Scientist: The target is a cupin from Pseudomonadota: MVGPSQFFTGDVRIDPVWPADSGISASGSFVTFEPGARSAWHTHPAGQQLVVTSGVGLTQQWGGLIQEVRPGDVVWCPPGIKHWHGAAPTTSMTHLAVTATAEGKNVHWLEKVTDEQYSGPRAK

The starting design is a 90-residue minibinder: MSEKKYDMKKFLVKFEVDGVVYEQEMKIVIADEEEEKRMIKEDPKIREIMVLAIVLAVVAAELGLEKAREKAISIDYSKIRVISAEEIKQ

This is the structural model for those sequences.
């Protein structure tokens, strides 16, 4: 499934694995970002975990520095924290997104990440 | 520096799946230490989601994306438990 251009910049592929159900109130999808691609700013009402499986990724919470993430890293994005994630400029990135659902909702999309924001300062 | 309190902290998490113990470093977005502690204590679903993501991260890192996808479909989530989660200071 192609990531909708309304909510993603660049080429993004979404591969659903399991839906949320009564046993686990979280869905799982693998998401592949081509170099330079990223999500819009967004929040998750019940939180999200990202598990990097290949490549080099970038993530940033609002007001913070951009964090590099690599295979094996697990990122917990608590409920209500505005953030984005995507691939580094020169390498694709794939992560598993485990997204919890609250009252039938799992994401609130906000504005796109501009090129200036994407190229902002990184933590090391 | 930013006045925001959002940091990524590293944790070493030990967990068990089907009697096998794993360890995994995690980077966690920390909006506020008191909020983090409250959410972990008050919502067992957050712990379950964290464990699921850790298990699949380990499989994906060791065996690749296709094997992680196969594992995600077959895993018995009721047999996952967290043993410990301890912050790693840098």
């Amino acid at each position: 499934m192609v990531g909708p251009s309304q909510f993603f910049t660049g080429d993004v592929r979404i591969d659903p694995v399991w839906p949320a159900d009564s046993g686990i109130s979280a869905s799982g999808s693998f998401v592949t970002f081509e170099p330079g691609a990223r999500s819009a700013w967004h929040t998750h009402p019940a939180g999200q975990q990202l598990v990097v499986t290949s490549g080099v990724g970038l993530t940033q919470q609002w007001g913070g520095l951009i964090q590099e993430v690599r295979p094996g890293d697990v990122v917990w994005c608590p409920p209500g924290i505005k953030h984005w994630h995507g691939a580094a400029p020169t390498t694709s990135m794939t992560h598993l997104a485990v997204t919890a659902t609250a009252e039938g909702k799992n994401v609130h999309w906000l504005e796109k990440v501009t090129d200036e924001q994407y190229s902002g300062p990184r933590a090391k | 520096m930013s006045e925001k309190k959002y940091d990524m902290k590293k944790f070493l998490v030990k967990f068990e799946v089907d009697g096998v113990v794993y360890e995994q470093e995690m980077k966690i977005v920390i909006a506020d230490e008191e909020e983090e502690k409250r959410m972990i204590k008050e919502d067992p679903k957050i712990r379950e989601i964290m464990v699921l993501a850790i298990v699949l991260a380990v499989v994906a890192a060791e065996l690749g994306l296709e094997k992680a996808r196969e594992k995600a479909i077959s895993i018995d989530y009721s047999k996952i438990r967290v043993i410990s989660a301890e912050e790693i200071k840098q």

How does it sit?

Colleague: Its second strand pairs with the target strand running from Val74 to Trp76, and binder Lys27 forms a salt bridge with target Asp73. Its second helix lies across the target's sheet, over Trp18, Gln49, Val51, Leu96 and Val98. All structures and binding outcomes here are predicted, not measured.

Scientist: Call the best design so far the baseline. What's the verdict on the binder edits Tyr6→Leu and Tyr77→Phe?

Colleague: Unfavourable, with weaker predicted binding. In the baseline, these loop tyrosines rest on target Gln61 and Ile24, respectively. One loses its ring and the other its hydroxyl, but the mutant has no reliable pose to show which matters.

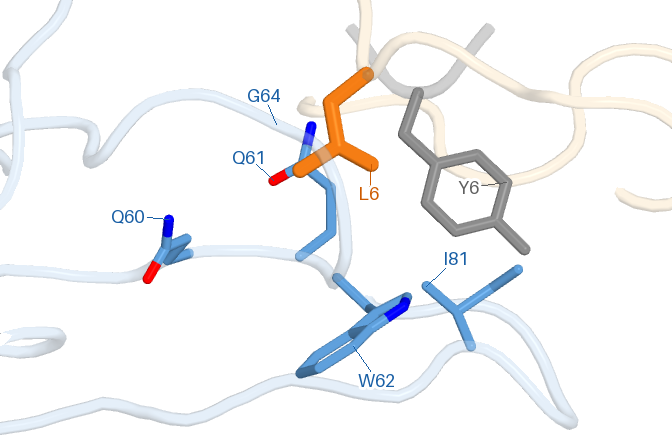
Tyr6→Leu overlaid on the baseline pose, with the old side chain gray, the new one orange and target residues, including Gln61 and Ile81, blue. Each close-up shows one of several predicted models, with close polar atoms joined by dashes; the text goes by what most predictions agree on, which may be fewer bonds.

Scientist: Is complex formation favoured or disfavoured by Met8→Ser with Ala53→Ser?

Colleague: Disfavoured, the prediction says. Binder Met8, on the first strand, ordinarily meets target Gln67 and Val75, while Ala53 on the second helix meets target Gln49 and Val98. Polar serines may suit those valines poorly, though the mutant's placement is uncertain.

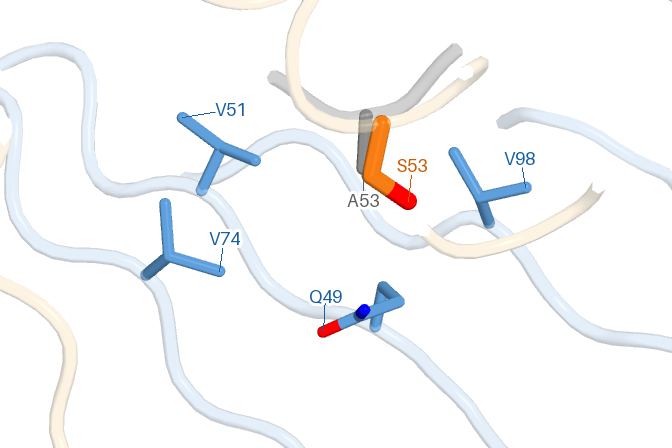
Ala53→Ser beside target Gln49, Val51, Val74 and Val98.

Scientist: Is the Gln24→Asp, Arg69→Ile mutant worth synthesizing for tighter binding?

Colleague: Probably not; predicted binding looks unchanged. Binder position 24 loses a faint touch on target Gly72. On the third helix, isoleucine keeps target Val17 and trades arginine's hydrogen bond to the target Pro16 backbone for contact with target Phe30. The changes may cancel out.

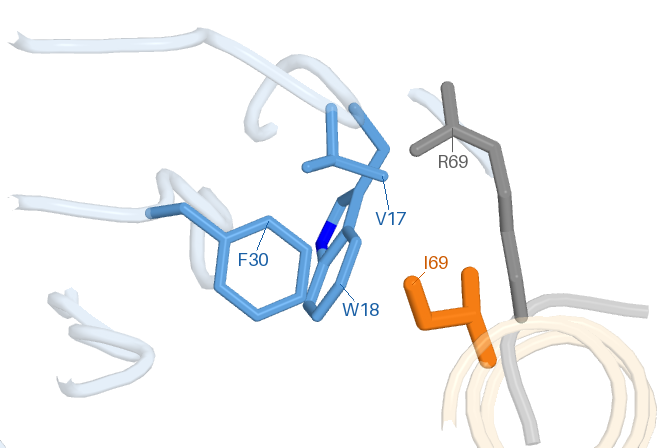
Arg69→Ile near target Val17, Trp18 and Phe30, with the old binder overlaid on the new pose.

Scientist: Is binding preserved with Lys4→Ile and Leu52→Trp?

Colleague: No, it's predicted to fall. Binder Lys4 only grazes target Trp62 and Gly63, whereas binder Leu52 sits against target Trp18 and Ile24. Tryptophan may be too bulky there, but there is no dependable pose to confirm it.

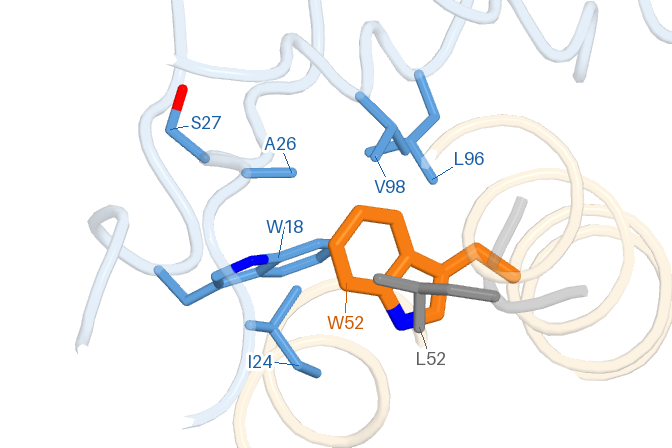
Leu52→Trp overlaid on the baseline pose near target Trp18, Ile24 and Val98.

Scientist: Is the interaction likely to be reinforced by Ile46→Val and Leu52→Met?

Colleague: No, it's expected to stay as is. Both helix positions remain hydrophobic and keep their partners: target Trp76 for valine, and target Trp18 and Ile24 for methionine.

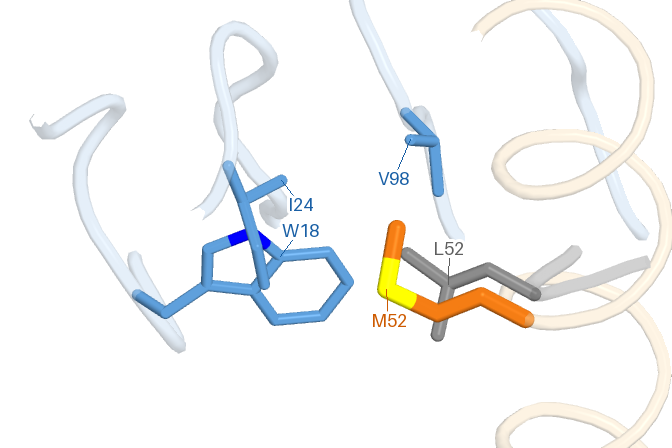
Leu52→Met beside target Trp18, Ile24 and Val98.

Scientist: How does Lys4→Tyr with Met50→Lys stack up against the baseline?

Colleague: Behind it on predicted binding. Position 4 is peripheral, but binder Met50 lies against target Gln49, where lysine might partly bury a charge. That is tentative, since the mutant can't be placed with confidence.

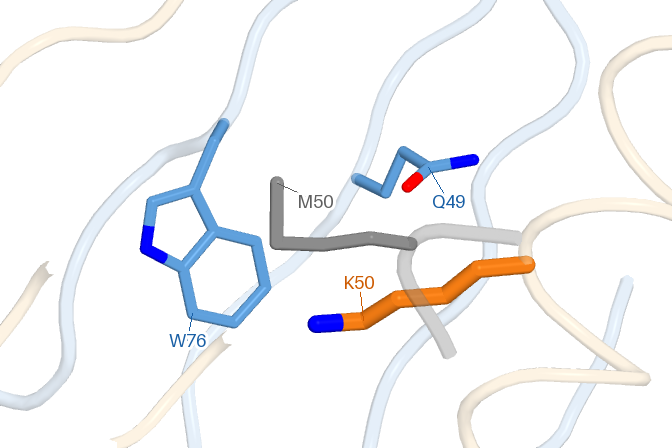
Met50→Lys beside target Gln49 and Trp76.

Scientist: What's the verdict on Val29→Pro with Lys45→Met?

Colleague: Neutral, with modelled binding about the same. Proline keeps valine's contacts with target Gln61, Trp76 and Pro78 but, lacking an amide hydrogen, loses the backbone bond to Trp76. Binder position 45 brushes target Ala46 instead of Ser25. The contacts don't explain why the lost bond is tolerated.

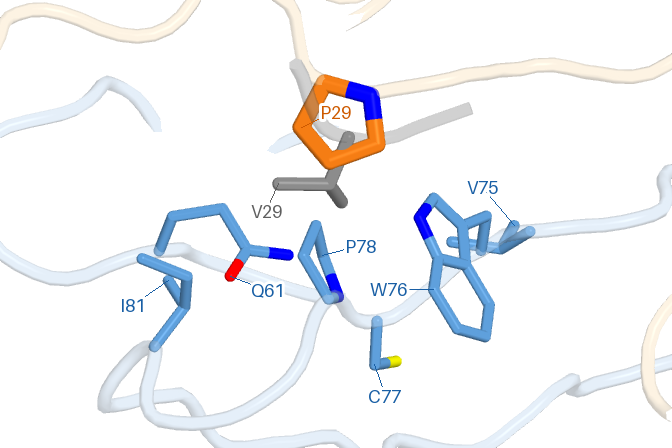
Val29→Pro beside target Gln61, Trp76 and Pro78.

Scientist: Do Tyr6→Val and Tyr77→Phe favour or disfavour complex formation?

Colleague: They're predicted to disfavour it. No trustworthy pose shows what becomes of the contacts with target Gln61 and Ile24. This mutant shares Tyr77→Phe with the first, so either tyrosine could matter. The starting design remains the baseline.

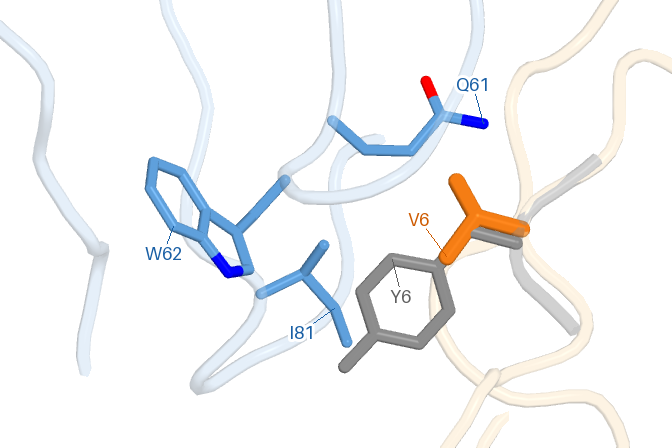
Tyr6→Val overlaid on the baseline pose near target Gln61, Trp62 and Ile81.

Scientist: Is Ile49→Ser with Arg69→Lys worth making for tighter binding?

Colleague: Yes, likely worth it: predicted binding is far better, and this becomes the baseline. Isoleucine presses on target Ala26 and Val98, which serine only skims. Lysine keeps target Val17 but loses the bond to target Pro16. The binder shifts, bringing its Gln24, Lys27 and Glu36 against target Val74, Val75 and Pro78, respectively. A smaller residue may let the helix settle better, though neither edit is tested alone.

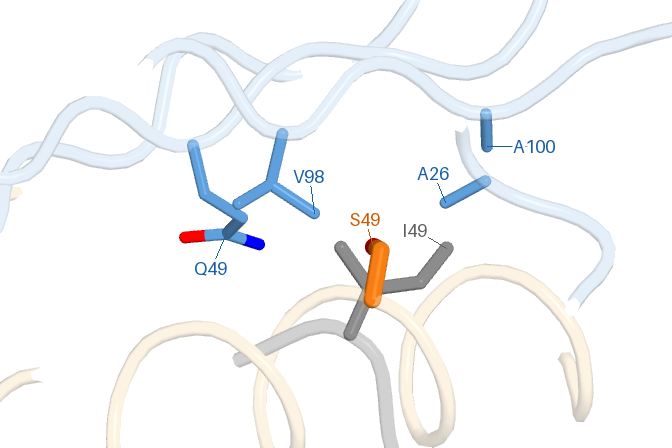
Ile49→Ser beside target Ala26, Gln49, Val98 and Ala100.

Scientist: Is binding preserved with Leu56→Phe and Ala72→Val?

Colleague: Preserved and improved in the prediction, so both carry forward. Leucine meets target Trp18 and Leu96, while the broader phenylalanine spans target Phe30, Val51 and Leu96. Valine reaches target Trp18, where alanine merely grazes target Ile24. Together they seem to cover this hydrophobic patch more fully.

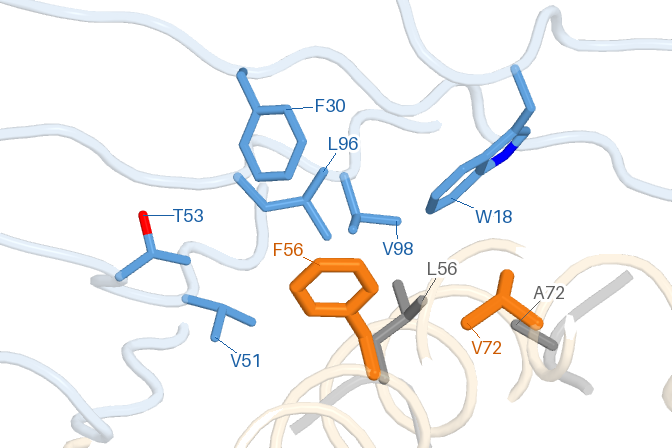
Leu56→Phe and Ala72→Val among target Trp18, Phe30, Val51 and Leu96.

Scientist: Are Glu36→Asp and Ser49→Lys likely to reinforce the interaction?

Colleague: No, they're expected to undermine it severely. Shortening Glu36 on the binder's first helix removes its contacts with target Trp76 and Pro78. Lysine replaces serine's light touches by reaching target Trp76 and Ala100, plausibly putting bulk and charge where neither fits.

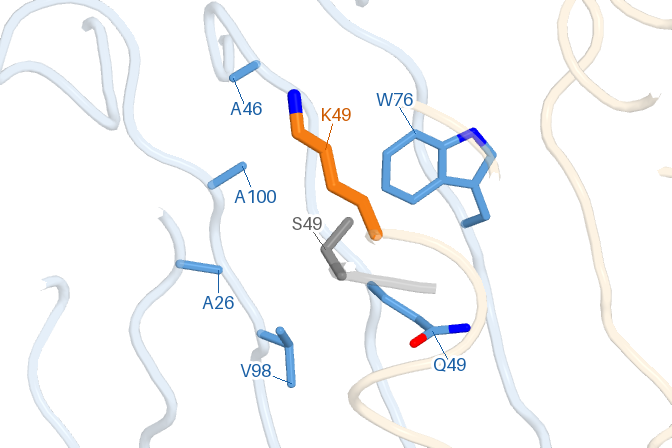
Ser49→Lys beside target Gln49, Trp76 and Ala100.

Scientist: How does Tyr6→Thr with Ala53→Leu compare with the baseline?

Colleague: Far behind on computed binding. Threonine retains target Gln61 but loses target Ile81. Alanine rests on target Gln49, whereas leucine also reaches target Leu50, Val51, Val74, Leu96 and Val98. Those extra contacts may reflect crowding rather than fit.

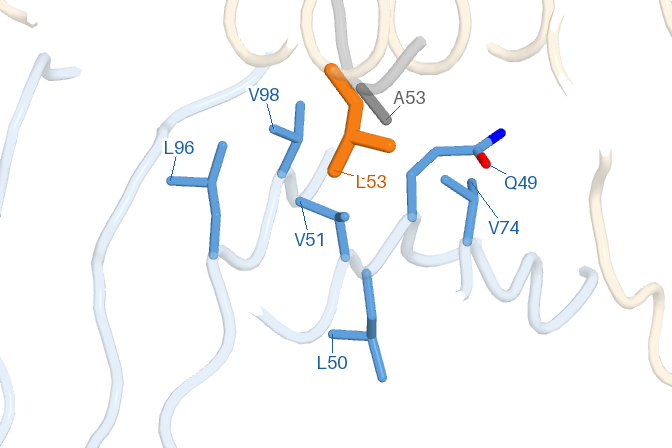
Ala53→Leu among target Gln49, Val51, Val74 and Val98.

Scientist: And the verdict on Tyr6→Trp with Ala53→Val?

Colleague: Unfavourable, with much weaker predicted binding. Tryptophan makes a backbone hydrogen bond to target Gln61 but lacks tyrosine's packing against it and target Ile81. Branched valine adds target Val51, Val74 and Val98, perhaps crowding the helix again. Either edit could be responsible.

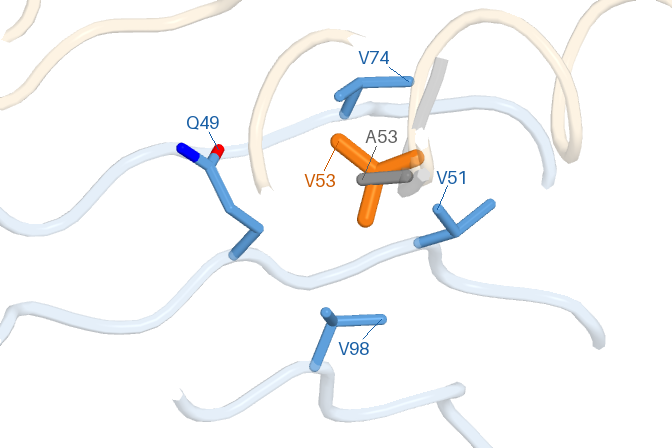
Ala53→Val beside target Gln49, Val51, Val74 and Val98.

Scientist: Is complex formation favoured or disfavoured by Ile40→Lys with Met50→Gly?

Colleague: Strongly disfavoured, as modelled. Both positions let go of target Trp76, as do binder Glu36 and Met39, and glycine scarcely reaches target Gln49. Uncovering that ring is a likely cost, and glycine may also loosen the helix.

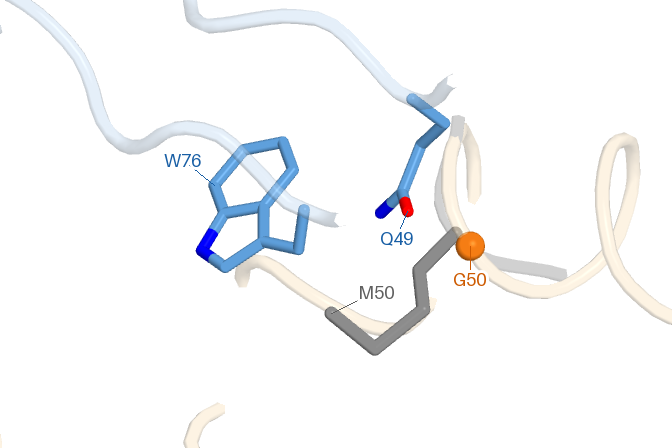
Met50→Gly beside target Gln49 and Trp76.

Scientist: Is Glu36→Met with Leu52→Met worth synthesizing?

Colleague: Likely yes. Predicted binding improves, making this the baseline. Binder Met36 gives up target Pro78 but offers target Trp76 a nonpolar neighbour in place of a charged one. Binder Met52 keeps target Trp18, Ile24 and Val98 and adds target Ala26. The earlier pairing of Leu52→Met with Ile46→Val is neutral, so the gain may depend on Met36 or on the shifted pose.

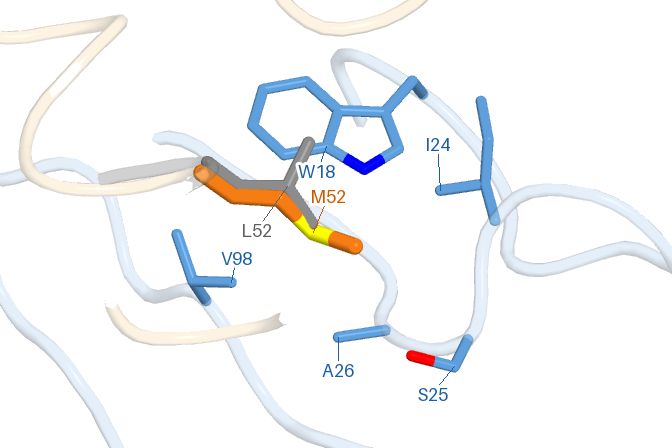
Leu52→Met among target Trp18, Ile24, Ala26 and Val98.

Scientist: Is binding preserved with Met50→Ile and Phe56→Met?

Colleague: No, predicted binding is reduced. Isoleucine holds target Trp76 but loses target Gln49. Methionine keeps target Trp18 and Leu96 but not Phe30 and Val51, suggesting it can't match the ring's breadth.

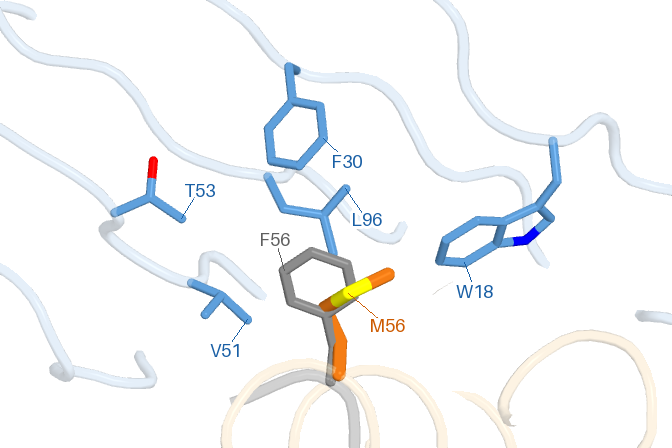
Phe56→Met among target Trp18, Phe30, Val51 and Leu96.

Scientist: Which design is best overall?

Colleague: The one carrying Glu36→Met, Ile49→Ser, Leu52→Met, Leu56→Phe, Arg69→Lys and Ala72→Val. Its interface is confidently modelled, and it is predicted to bind far better than the start: MSEKKYDMKKFLVKFEVDGVVYEQEMKIVIADEEEMKRMIKEDPKIRESMVMAIVFAVVAAELGLEKAKEKVISIDYSKIRVISAEEIKQ

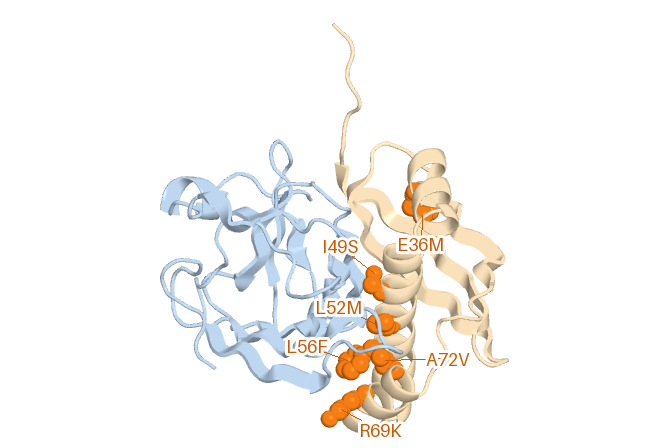
The final complex, with the target pale blue, the binder pale orange and side chains that differ from the start as orange spheres.

Scientist: So what does this target want from a binder?

Colleague: The predictions favour a binder strand that pairs, through Lys27 and Val29, with the backbone of target Val74 and Trp76, with a salt bridge to target Asp73. They favour hydrophobic cover for target Trp76 from binder Ile28, Met36, Met39, Ile46 and Met50. The patch around target Trp18 suits the binder's flexible Met52, aromatic Phe56 and compact Val72. Where the helix lies close to the sheet, small residues such as binder Ser49 and Ala53 fare best.

They argue against bulk at binder positions 49 and 53, tryptophan at 52, and replacing Tyr6 or Met50. Because the edits all come in pairs, each single-position preference remains an inference.